The target is a small nonstructural protein, or possibly one domain of it. The site in question is made mostly of strands, with adjoining loops and the start of a helix, and it mixes acidic side chains with hydrophobic patches.

Target sequence: MRIPQPVEFTVADLIAHLATLPQDAKVGVRGGFGGFRPLDEIAPIELVTLYGEDETDRLTLATADPIAQKWMAQESRAGEPFTAIILD

The binder is an antibody Fv, which starts as: VH: EVQLLESGGGLVQPGGSLRLSCAASGFQFNLYRMSWVRQAPGKGLEWVSTIIGLGTRTYDAESVKGRFTISRDNSKNTLYLQMNSLRAEDTAVYYCAKTESIYLVFGTIRFLDPWGQGTLVTVSS VL: QSALTQPRSVSGSPGQSVTISCTGTRSDVGLFDSISWYQQHPGKAPKVIIYDVSKRASGVPDRFSGSKSGNTASLTISGLQAEDEADYYCSATSRERTLFGGGTKVTVL

Folding the sequences together gives this model.
Amino acid sequence: MRIPQPVEFTVADLIAHLATLPQDAKVGVRGGFGGFRPLDEIAPIELVTLYGEDETDRLTLATADPIAQKWMAQESRAGEPFTAIILD
Amino acid sequence: EVQLLESGGGLVQPGGSLRLSCAASGFQFNLYRMSWVRQAPGKGLEWVSTIIGLGTRTYDAESVKGRFTISRDNSKNTLYLQMNSLRAEDTAVYYCAKTESIYLVFGTIRFLDPWGQGTLVTVSS
Amino acid sequence: QSALTQPRSVSGSPGQSVTISCTGTRSDVGLFDSISWYQQHPGKAPKVIIYDVSKRASGVPDRFSGSKSGNTASLTISGLQAEDEADYYCSATSRERTLFGGGTKVTVL
């Protein structure tokens, strides 16, 4: 059984890092099909960690989303819900 | 309780300008997209414009592009619509509306809730 | 640009069911990410009653239901009541725009 790894990167850490970058640079995120799109959404969400085998942990929504619920039901180990932000 | 209150409607001549405001309360304004939707007398709903929570990107209906400008002041919890080059067909009740967003693993559910009570703009000689 | 087509009007007697269709006119409309329905009584602001095809908004009676098949979403009002007499609009909201149907007047006979 692996020791769970916490999600440690925070909004405060992001602010500190962004302060070191060119302040007039535009912000984009990856879109589909190899493209990029502008960052439009910054909002709180609830996530859980799904602990996989061979250190293949991943994050999913801690919500009623049917896909997220299916993944949580299939995993033998899921962490406690925590607040994160989505950048979309 | 989320509340949206539009103001600034009135009678204006064709070619004129008018600025609408929407005062928002009861939620963290800067996190939500806001929209203007209009309804001509006896007609259906027509989307006008949407602005993202940050205020840096807007999306406009083709019928108003270049003439109307949506904006927001997040420090005042206020949404605006600057309407220029007004035409008779712009006569309508203008509603502001908050966009709810529910993030999914694949995609985002978006819908307008709540709506304000609207403000009437009449464009007539 | 895509358009959403609704019947102009439907009517029913108290206690009956009525169904309002909302059909896309292009192939990309059949990929509805989210469909919502809005109720508007005369002189009032619209109010969301159904979102994400079939989910009822808070306080909406369970006689309102939504569904989708192919490129057509449907709103069904069962147990029709006098207060259900209103205009109903379907809507699809994406990252970049919002579409509305033309609206359907529901008359309670």

Numbering runs sequentially along each chain. Binder residues are marked heavy or light, and all others belong to the target. The structures and binding effects here may be plausible, but they are computed, not measured. Each mutant is compared with the parent sequence, the best design up to that point.

Heavy R57W and T108N in the binder are predicted to weaken binding. Heavy Arg57 lies against Pro38 and forms a salt bridge with Asp40, while heavy Thr108 only grazes Asp88. The mutant cannot be placed reliably on the target. Tryptophan has no charge to offer Asp40, which is a likely cause.

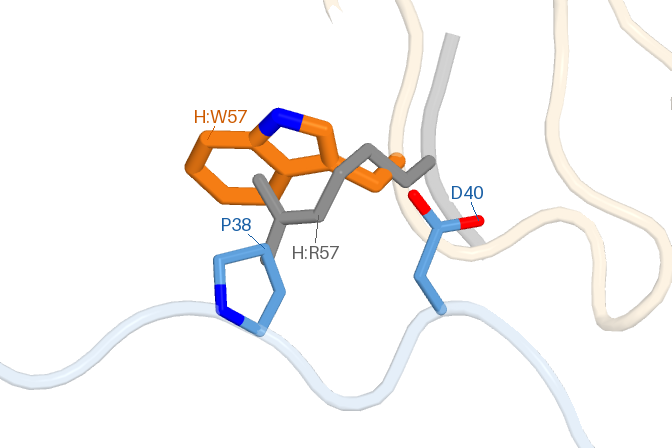
Heavy R57W near Pro38 and Asp40, with the old side chain in gray, the new one in orange and target residues in blue. Dashes in these pictures mark polar contacts in a single prediction; the text follows the consensus of the predictions, so the two can differ.

The binder is changed by heavy T99V, heavy V105L and light F32L, with no net effect predicted. Of these positions, only heavy 105, in CDR-H3, steadily touches the target. Leucine keeps valine's backbone hydrogen bond to Asp65 and its packing on Asp65, Ile67, Ala68 and Trp71, and also reaches Leu61. The longer side chain fits, but the parent sequence stays.

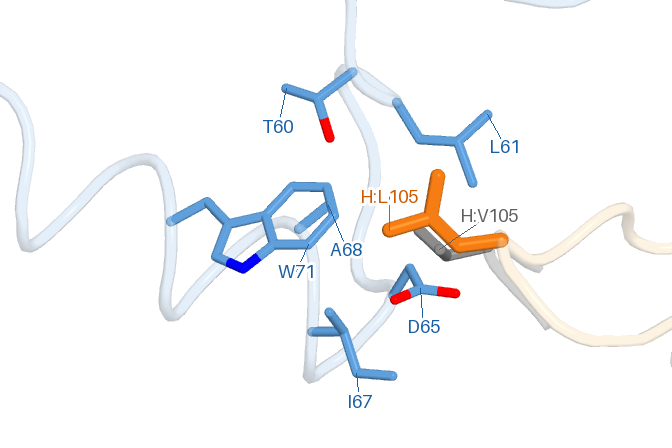
Heavy V105L with Leu61, Asp65, Ile67, Ala68 and Trp71.

With heavy Y103G, L104S and V105L, the binder is expected to bind much less tightly. Heavy Tyr103 normally covers Ala43, Ile45 and Ile86, and heavy Leu104 rests on Asp65. No dependable pose emerges. Glycine and serine remove much of the loop's hydrophobic surface and may also make it floppier.

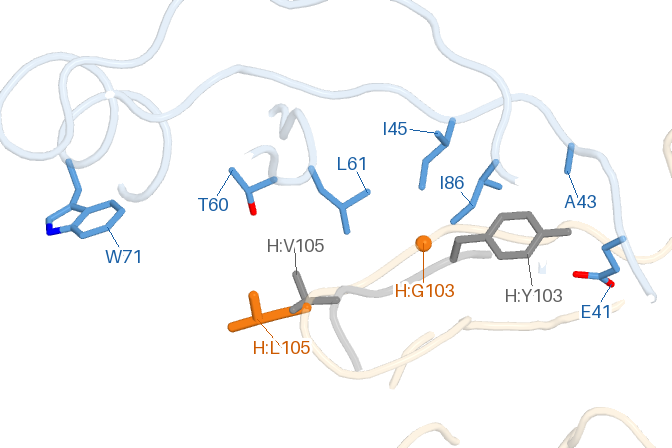
Heavy Y103G and V105L with Ala43, Ile45, Leu61, Trp71 and Ile86.

Given heavy Y103R and L104F, affinity will probably decrease. The pose is again uncertain. Arginine is large but charged, and seems a poor replacement for a ring lying on isoleucines, though the bulkier phenylalanine could contribute too.

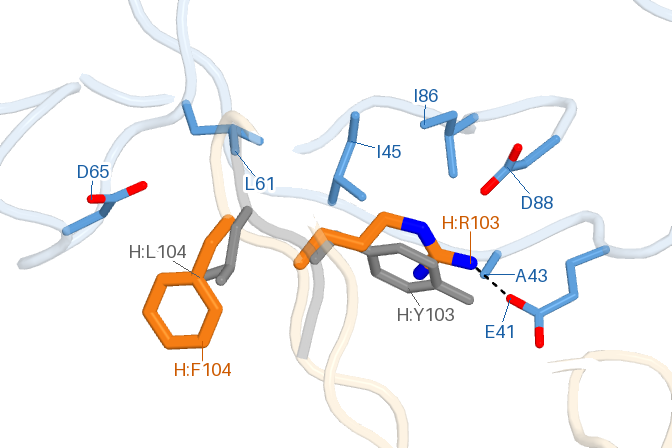
Heavy Y103R and L104F with Ala43, Ile45, Asp65 and Ile86.

Heavy I52V, E100A and V105L are predicted to loosen binding. Heavy Ile52, in CDR-H2, sits against Asp40, and heavy Glu100 has no lasting target contact. Trimming either might disturb the loops, but without a trustworthy pose the contacts cannot say.

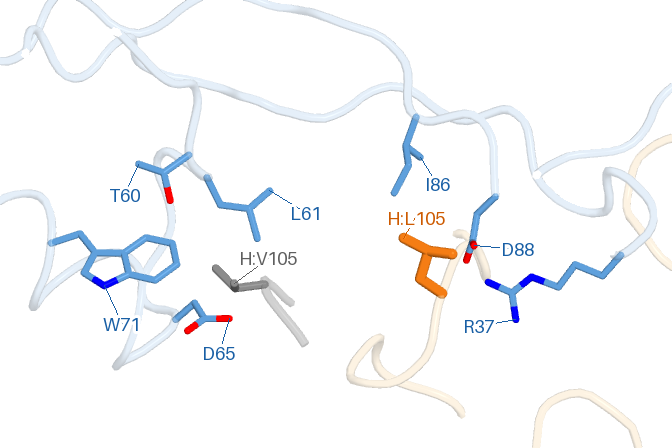
Heavy V105L, laid onto the parent's pose, near Leu61, Asp65 and Trp71.

Heavy Y103N paired with V105L brings a predicted impairment. The model finds no convincing placement. Since V105L was tolerated in an earlier mutant, suspicion falls on the small, polar asparagine, which could hardly cover Ile45 and Ile86 as tyrosine does.

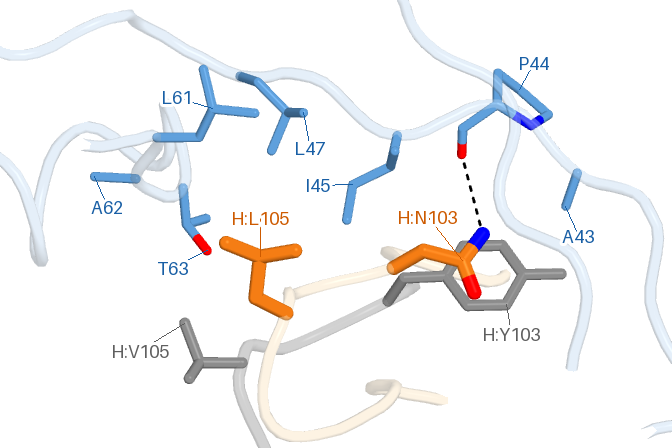
Heavy Y103N and V105L near Ala43, Ile45 and Leu61.

With heavy L31Y, R33S and R57G, the binder is expected to bind far less tightly. Heavy Leu31 touches Pro44, heavy Arg33 pairs with Asp40 and Glu41, and heavy Arg57 also pairs with Asp40. Losing the arginines strips positive charge from opposite this acidic stretch, which plausibly explains why no clear pose remains.

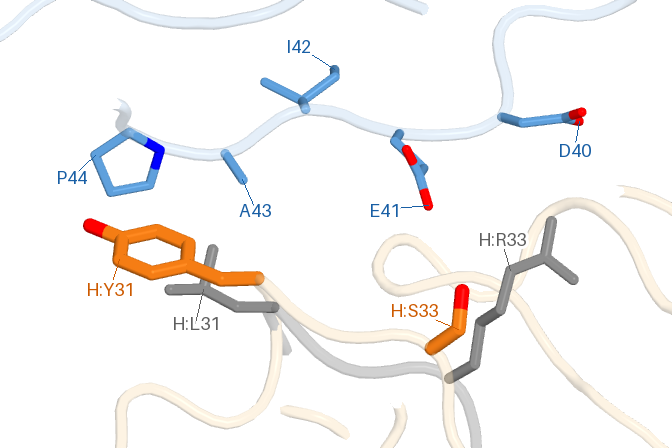
Heavy L31Y and R33S beside the stretch from Asp40 to Pro44.

After heavy Y32N and L104T, affinity will probably stay put. Heavy position 32 makes no steady contact either way. Threonine merely brushes Leu61 and Asp65, where leucine pressed on Asp65, but heavy Arg110 gains a salt bridge with Glu41. These changes may offset each other, and the parent sequence is retained.

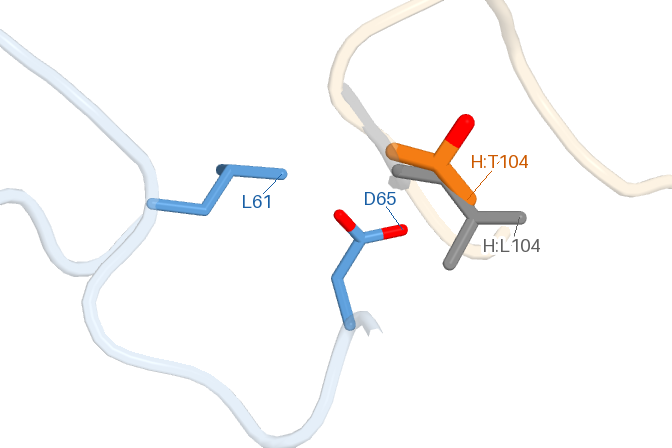
Heavy L104T with Leu61 and Asp65.

Heavy L31Y, heavy I52T and light I35A are predicted to strengthen binding. The tyrosine ring spans Ala43 as well as Pro44, heavy Thr52 still rests on Asp40, and light position 35 stays off the interface. The pose shifts: heavy Gly53 now makes backbone hydrogen bonds with Asp40 and Glu41, and heavy Leu54 reaches Leu39. In exchange, hydrogen bonds from heavy Tyr59 to Asp40 and from heavy Val105 to Asp65 are lost, and heavy Tyr103 leaves Ala43. A closer fit of CDR-H2 against the target's backbone may be the benefit, though no single substitution can claim it. This becomes the parent sequence.

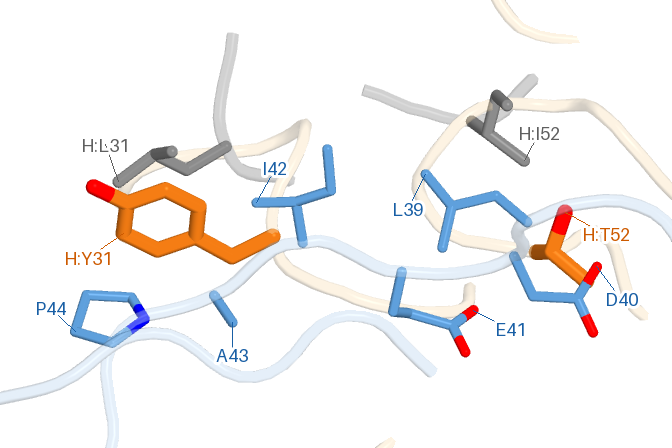
Heavy L31Y and I52T along the stretch from Leu39 to Pro44.

The binder is changed by heavy Y59F and light K55R, and a predicted enhancement follows. Heavy Tyr59 now has only a marginal contact with Asp40, so its hydroxyl is probably cheap to lose. Light Arg55 keeps lysine's contact with Ile67 and adds a salt bridge to Asp65, perhaps through its broader charged tip. Heavy Thr56 loses a hydrogen bond to Asp40. Both substitutions are carried forward.

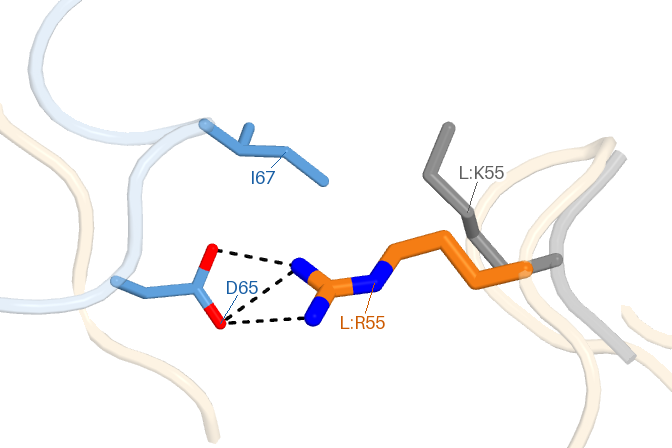
Light K55R with Asp65 and Ile67.

With heavy T52N, I102V and L104T, the binder is expected to bind less tightly. Heavy Asn52 hydrogen-bonds to Asp40, but the pose moves, breaking heavy Gly53's backbone bond to that residue and drawing heavy Tyr31 off Ala43. Heavy Val102 loses a faint contact with Asp65, and heavy Thr104 gives up leucine's packing on Ile67 and Ala68. New hydrogen bonds apparently do not repay the disturbed fit.

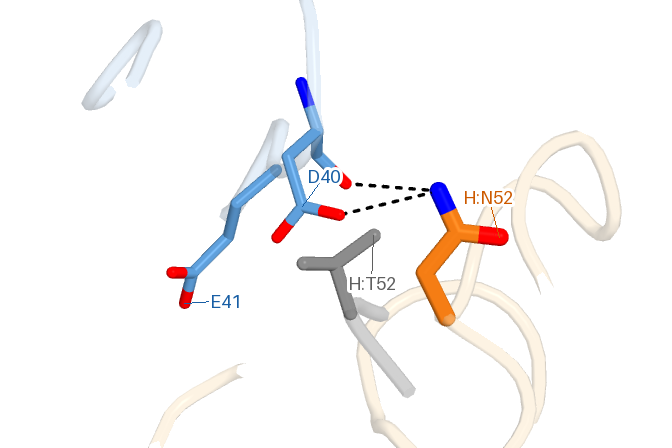
Heavy T52N with Asp40 and Glu41.

Given heavy L54N and L104Y, affinity will probably fall sharply. Heavy Leu54 lies along Leu39, Asp40, Glu41 and Ile42 and bonds backbone to backbone with Asp40. Asparagine would lose that hydrophobic cover, and tyrosine may crowd Ile67 and Ala68. The mutant has no reliable pose to distinguish these explanations.

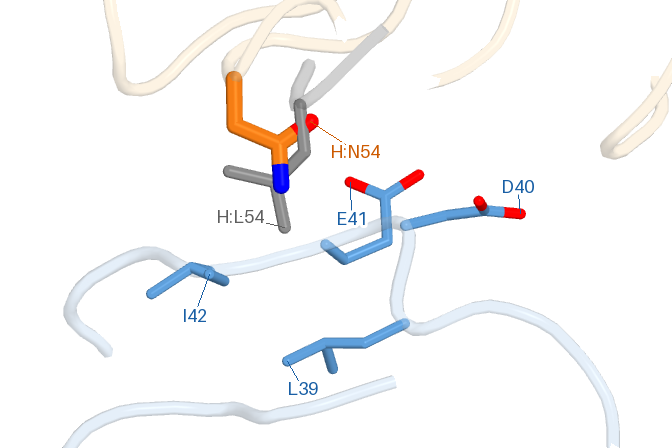
Heavy L54N beside Leu39, Asp40, Glu41 and Ile42.

Heavy T56L and Y103I are predicted to weaken binding. Leucine lacks the hydroxyl of heavy Thr56, and the hydrogen bond to Leu39's backbone disappears. Isoleucine still meets Ile45 and Ile86 but misses Asp88, which tyrosine reaches, and heavy Arg110 loses its salt bridge to Asp88. Hydrophobicity alone seems insufficient at these positions.

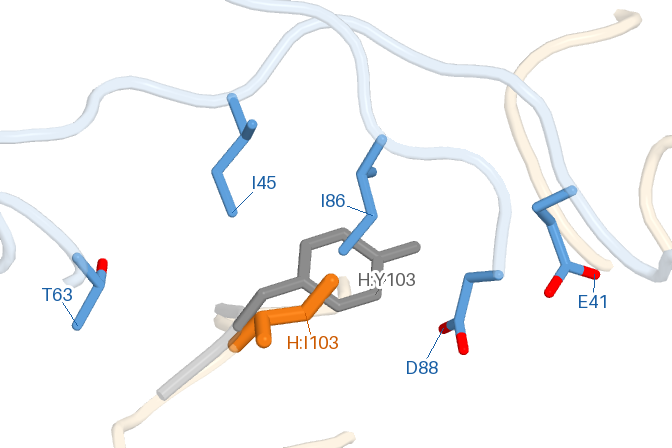
Heavy Y103I with Ile45, Thr63, Ile86 and Asp88.

Heavy S101R with V105L yields a predicted improvement. Heavy Arg101 lightly touches Glu41 and Ala43, bringing positive charge near an acid. Where valine met Ala62 and Trp71, heavy Leu105 settles on Leu59 and Leu61, with a backbone hydrogen bond to Asp65. Heavy Tyr103 gains a hydrogen bond to Asp88, and light Arg55 moves from Ile67 to Pro66. Earlier mutants with V105L showed no gain, so its value may depend on the surrounding residues. The pair joins the parent sequence.

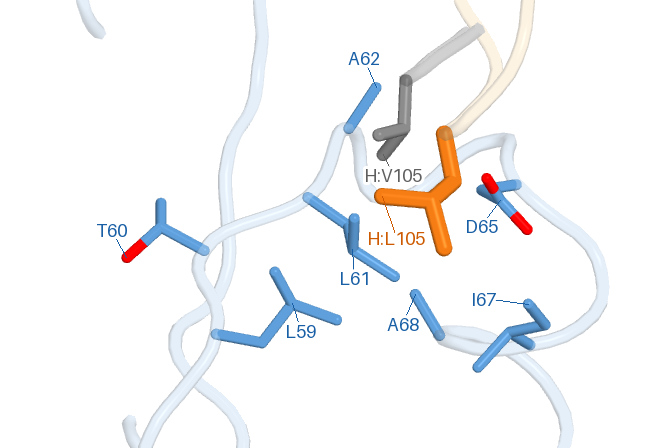
Heavy V105L with Leu59, Leu61, Ala62 and Asp65.

With heavy Y31L and light R55K, which restore starting residues, the binder is expected to bind less tightly. Heavy Leu31 keeps Pro44 but loses Ala43, and light Lys55 no longer holds Pro66. Heavy Leu105 slides from Leu59 toward Ile67 and Ala68. This supports tyrosine and arginine as a pair, without separating their contributions.

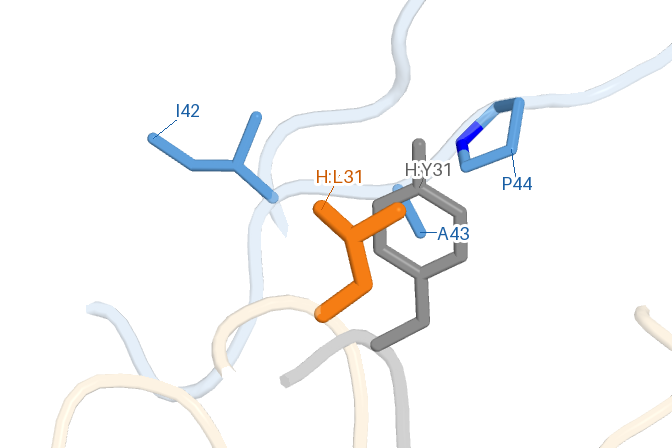
Heavy Y31L with Ile42, Ala43 and Pro44.

After heavy R33L, heavy Y103R and light R95K, affinity will probably drop steeply. Leucine cannot reproduce heavy Arg33's salt bridges to Asp40 and Glu41, and arginine removes the ring from Ile45 and Ile86. Lysine retains the charge of light Arg95 but may not link Asp40 and Asp88 as well. No credible pose is found.

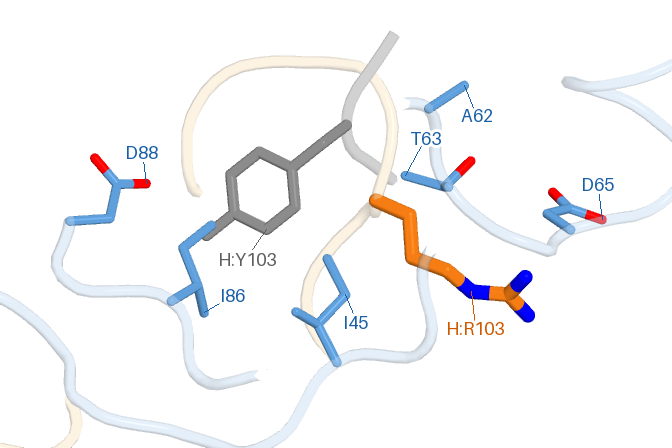
Heavy Y103R with Ile45, Ile86 and Asp88.

The best design carries heavy L31Y, I52T, Y59F, S101R and V105L, plus light I35A and K55R. It is predicted to bind far better than the start, with moderate confidence in the modelled interface.

Final sequence: VH: EVQLLESGGGLVQPGGSLRLSCAASGFQFNYYRMSWVRQAPGKGLEWVSTITGLGTRTFDAESVKGRFTISRDNSKNTLYLQMNSLRAEDTAVYYCAKTERIYLLFGTIRFLDPWGQGTLVTVSS VL: QSALTQPRSVSGSPGQSVTISCTGTRSDVGLFDSASWYQQHPGKAPKVIIYDVSRRASGVPDRFSGSKSGNTASLTISGLQAEDEADYYCSATSRERTLFGGGTKVTVL

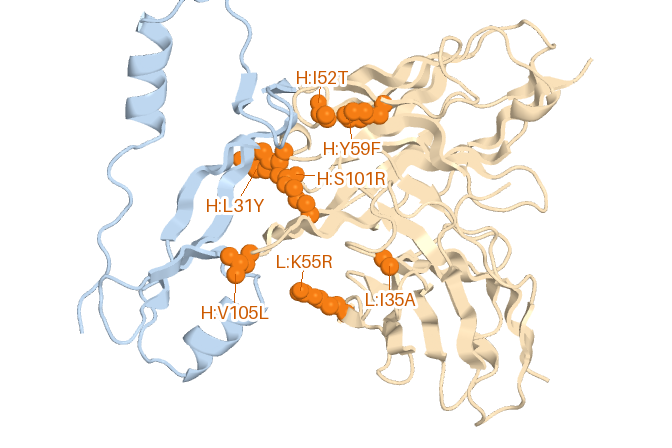
The final complex, with the target in pale blue, the binder in pale orange and side chains that differ from the start as orange spheres.

The predictions favor a binder that meets this target's acids with positive charge: heavy Arg33 at Asp40 and Glu41, heavy Arg57 at Asp40, heavy Arg110 at Asp88, and light Arg95 at Asp40 and Asp88. They also favor a close CDR-H2 fit along Leu39 to Ile42, with threonines at heavy 52 and 56, backbone bonding from heavy Gly53 and hydrophobic cover from heavy Leu54.

Around that center, the preferred side chains are tyrosine at heavy 31 over Ala43 and Pro44, leucine at heavy 105 against Leu59 and Leu61, and arginine at light 55 by Pro66. Heavy 103 appears to need tyrosine, whose ring covers Ile45 and Ile86 and whose hydroxyl can reach Asp88. Although substitutions always came in groups, the modelled pattern argues against replacing that tyrosine, removing the arginines that face Asp40, making heavy 54 polar or putting an aromatic ring at heavy 104.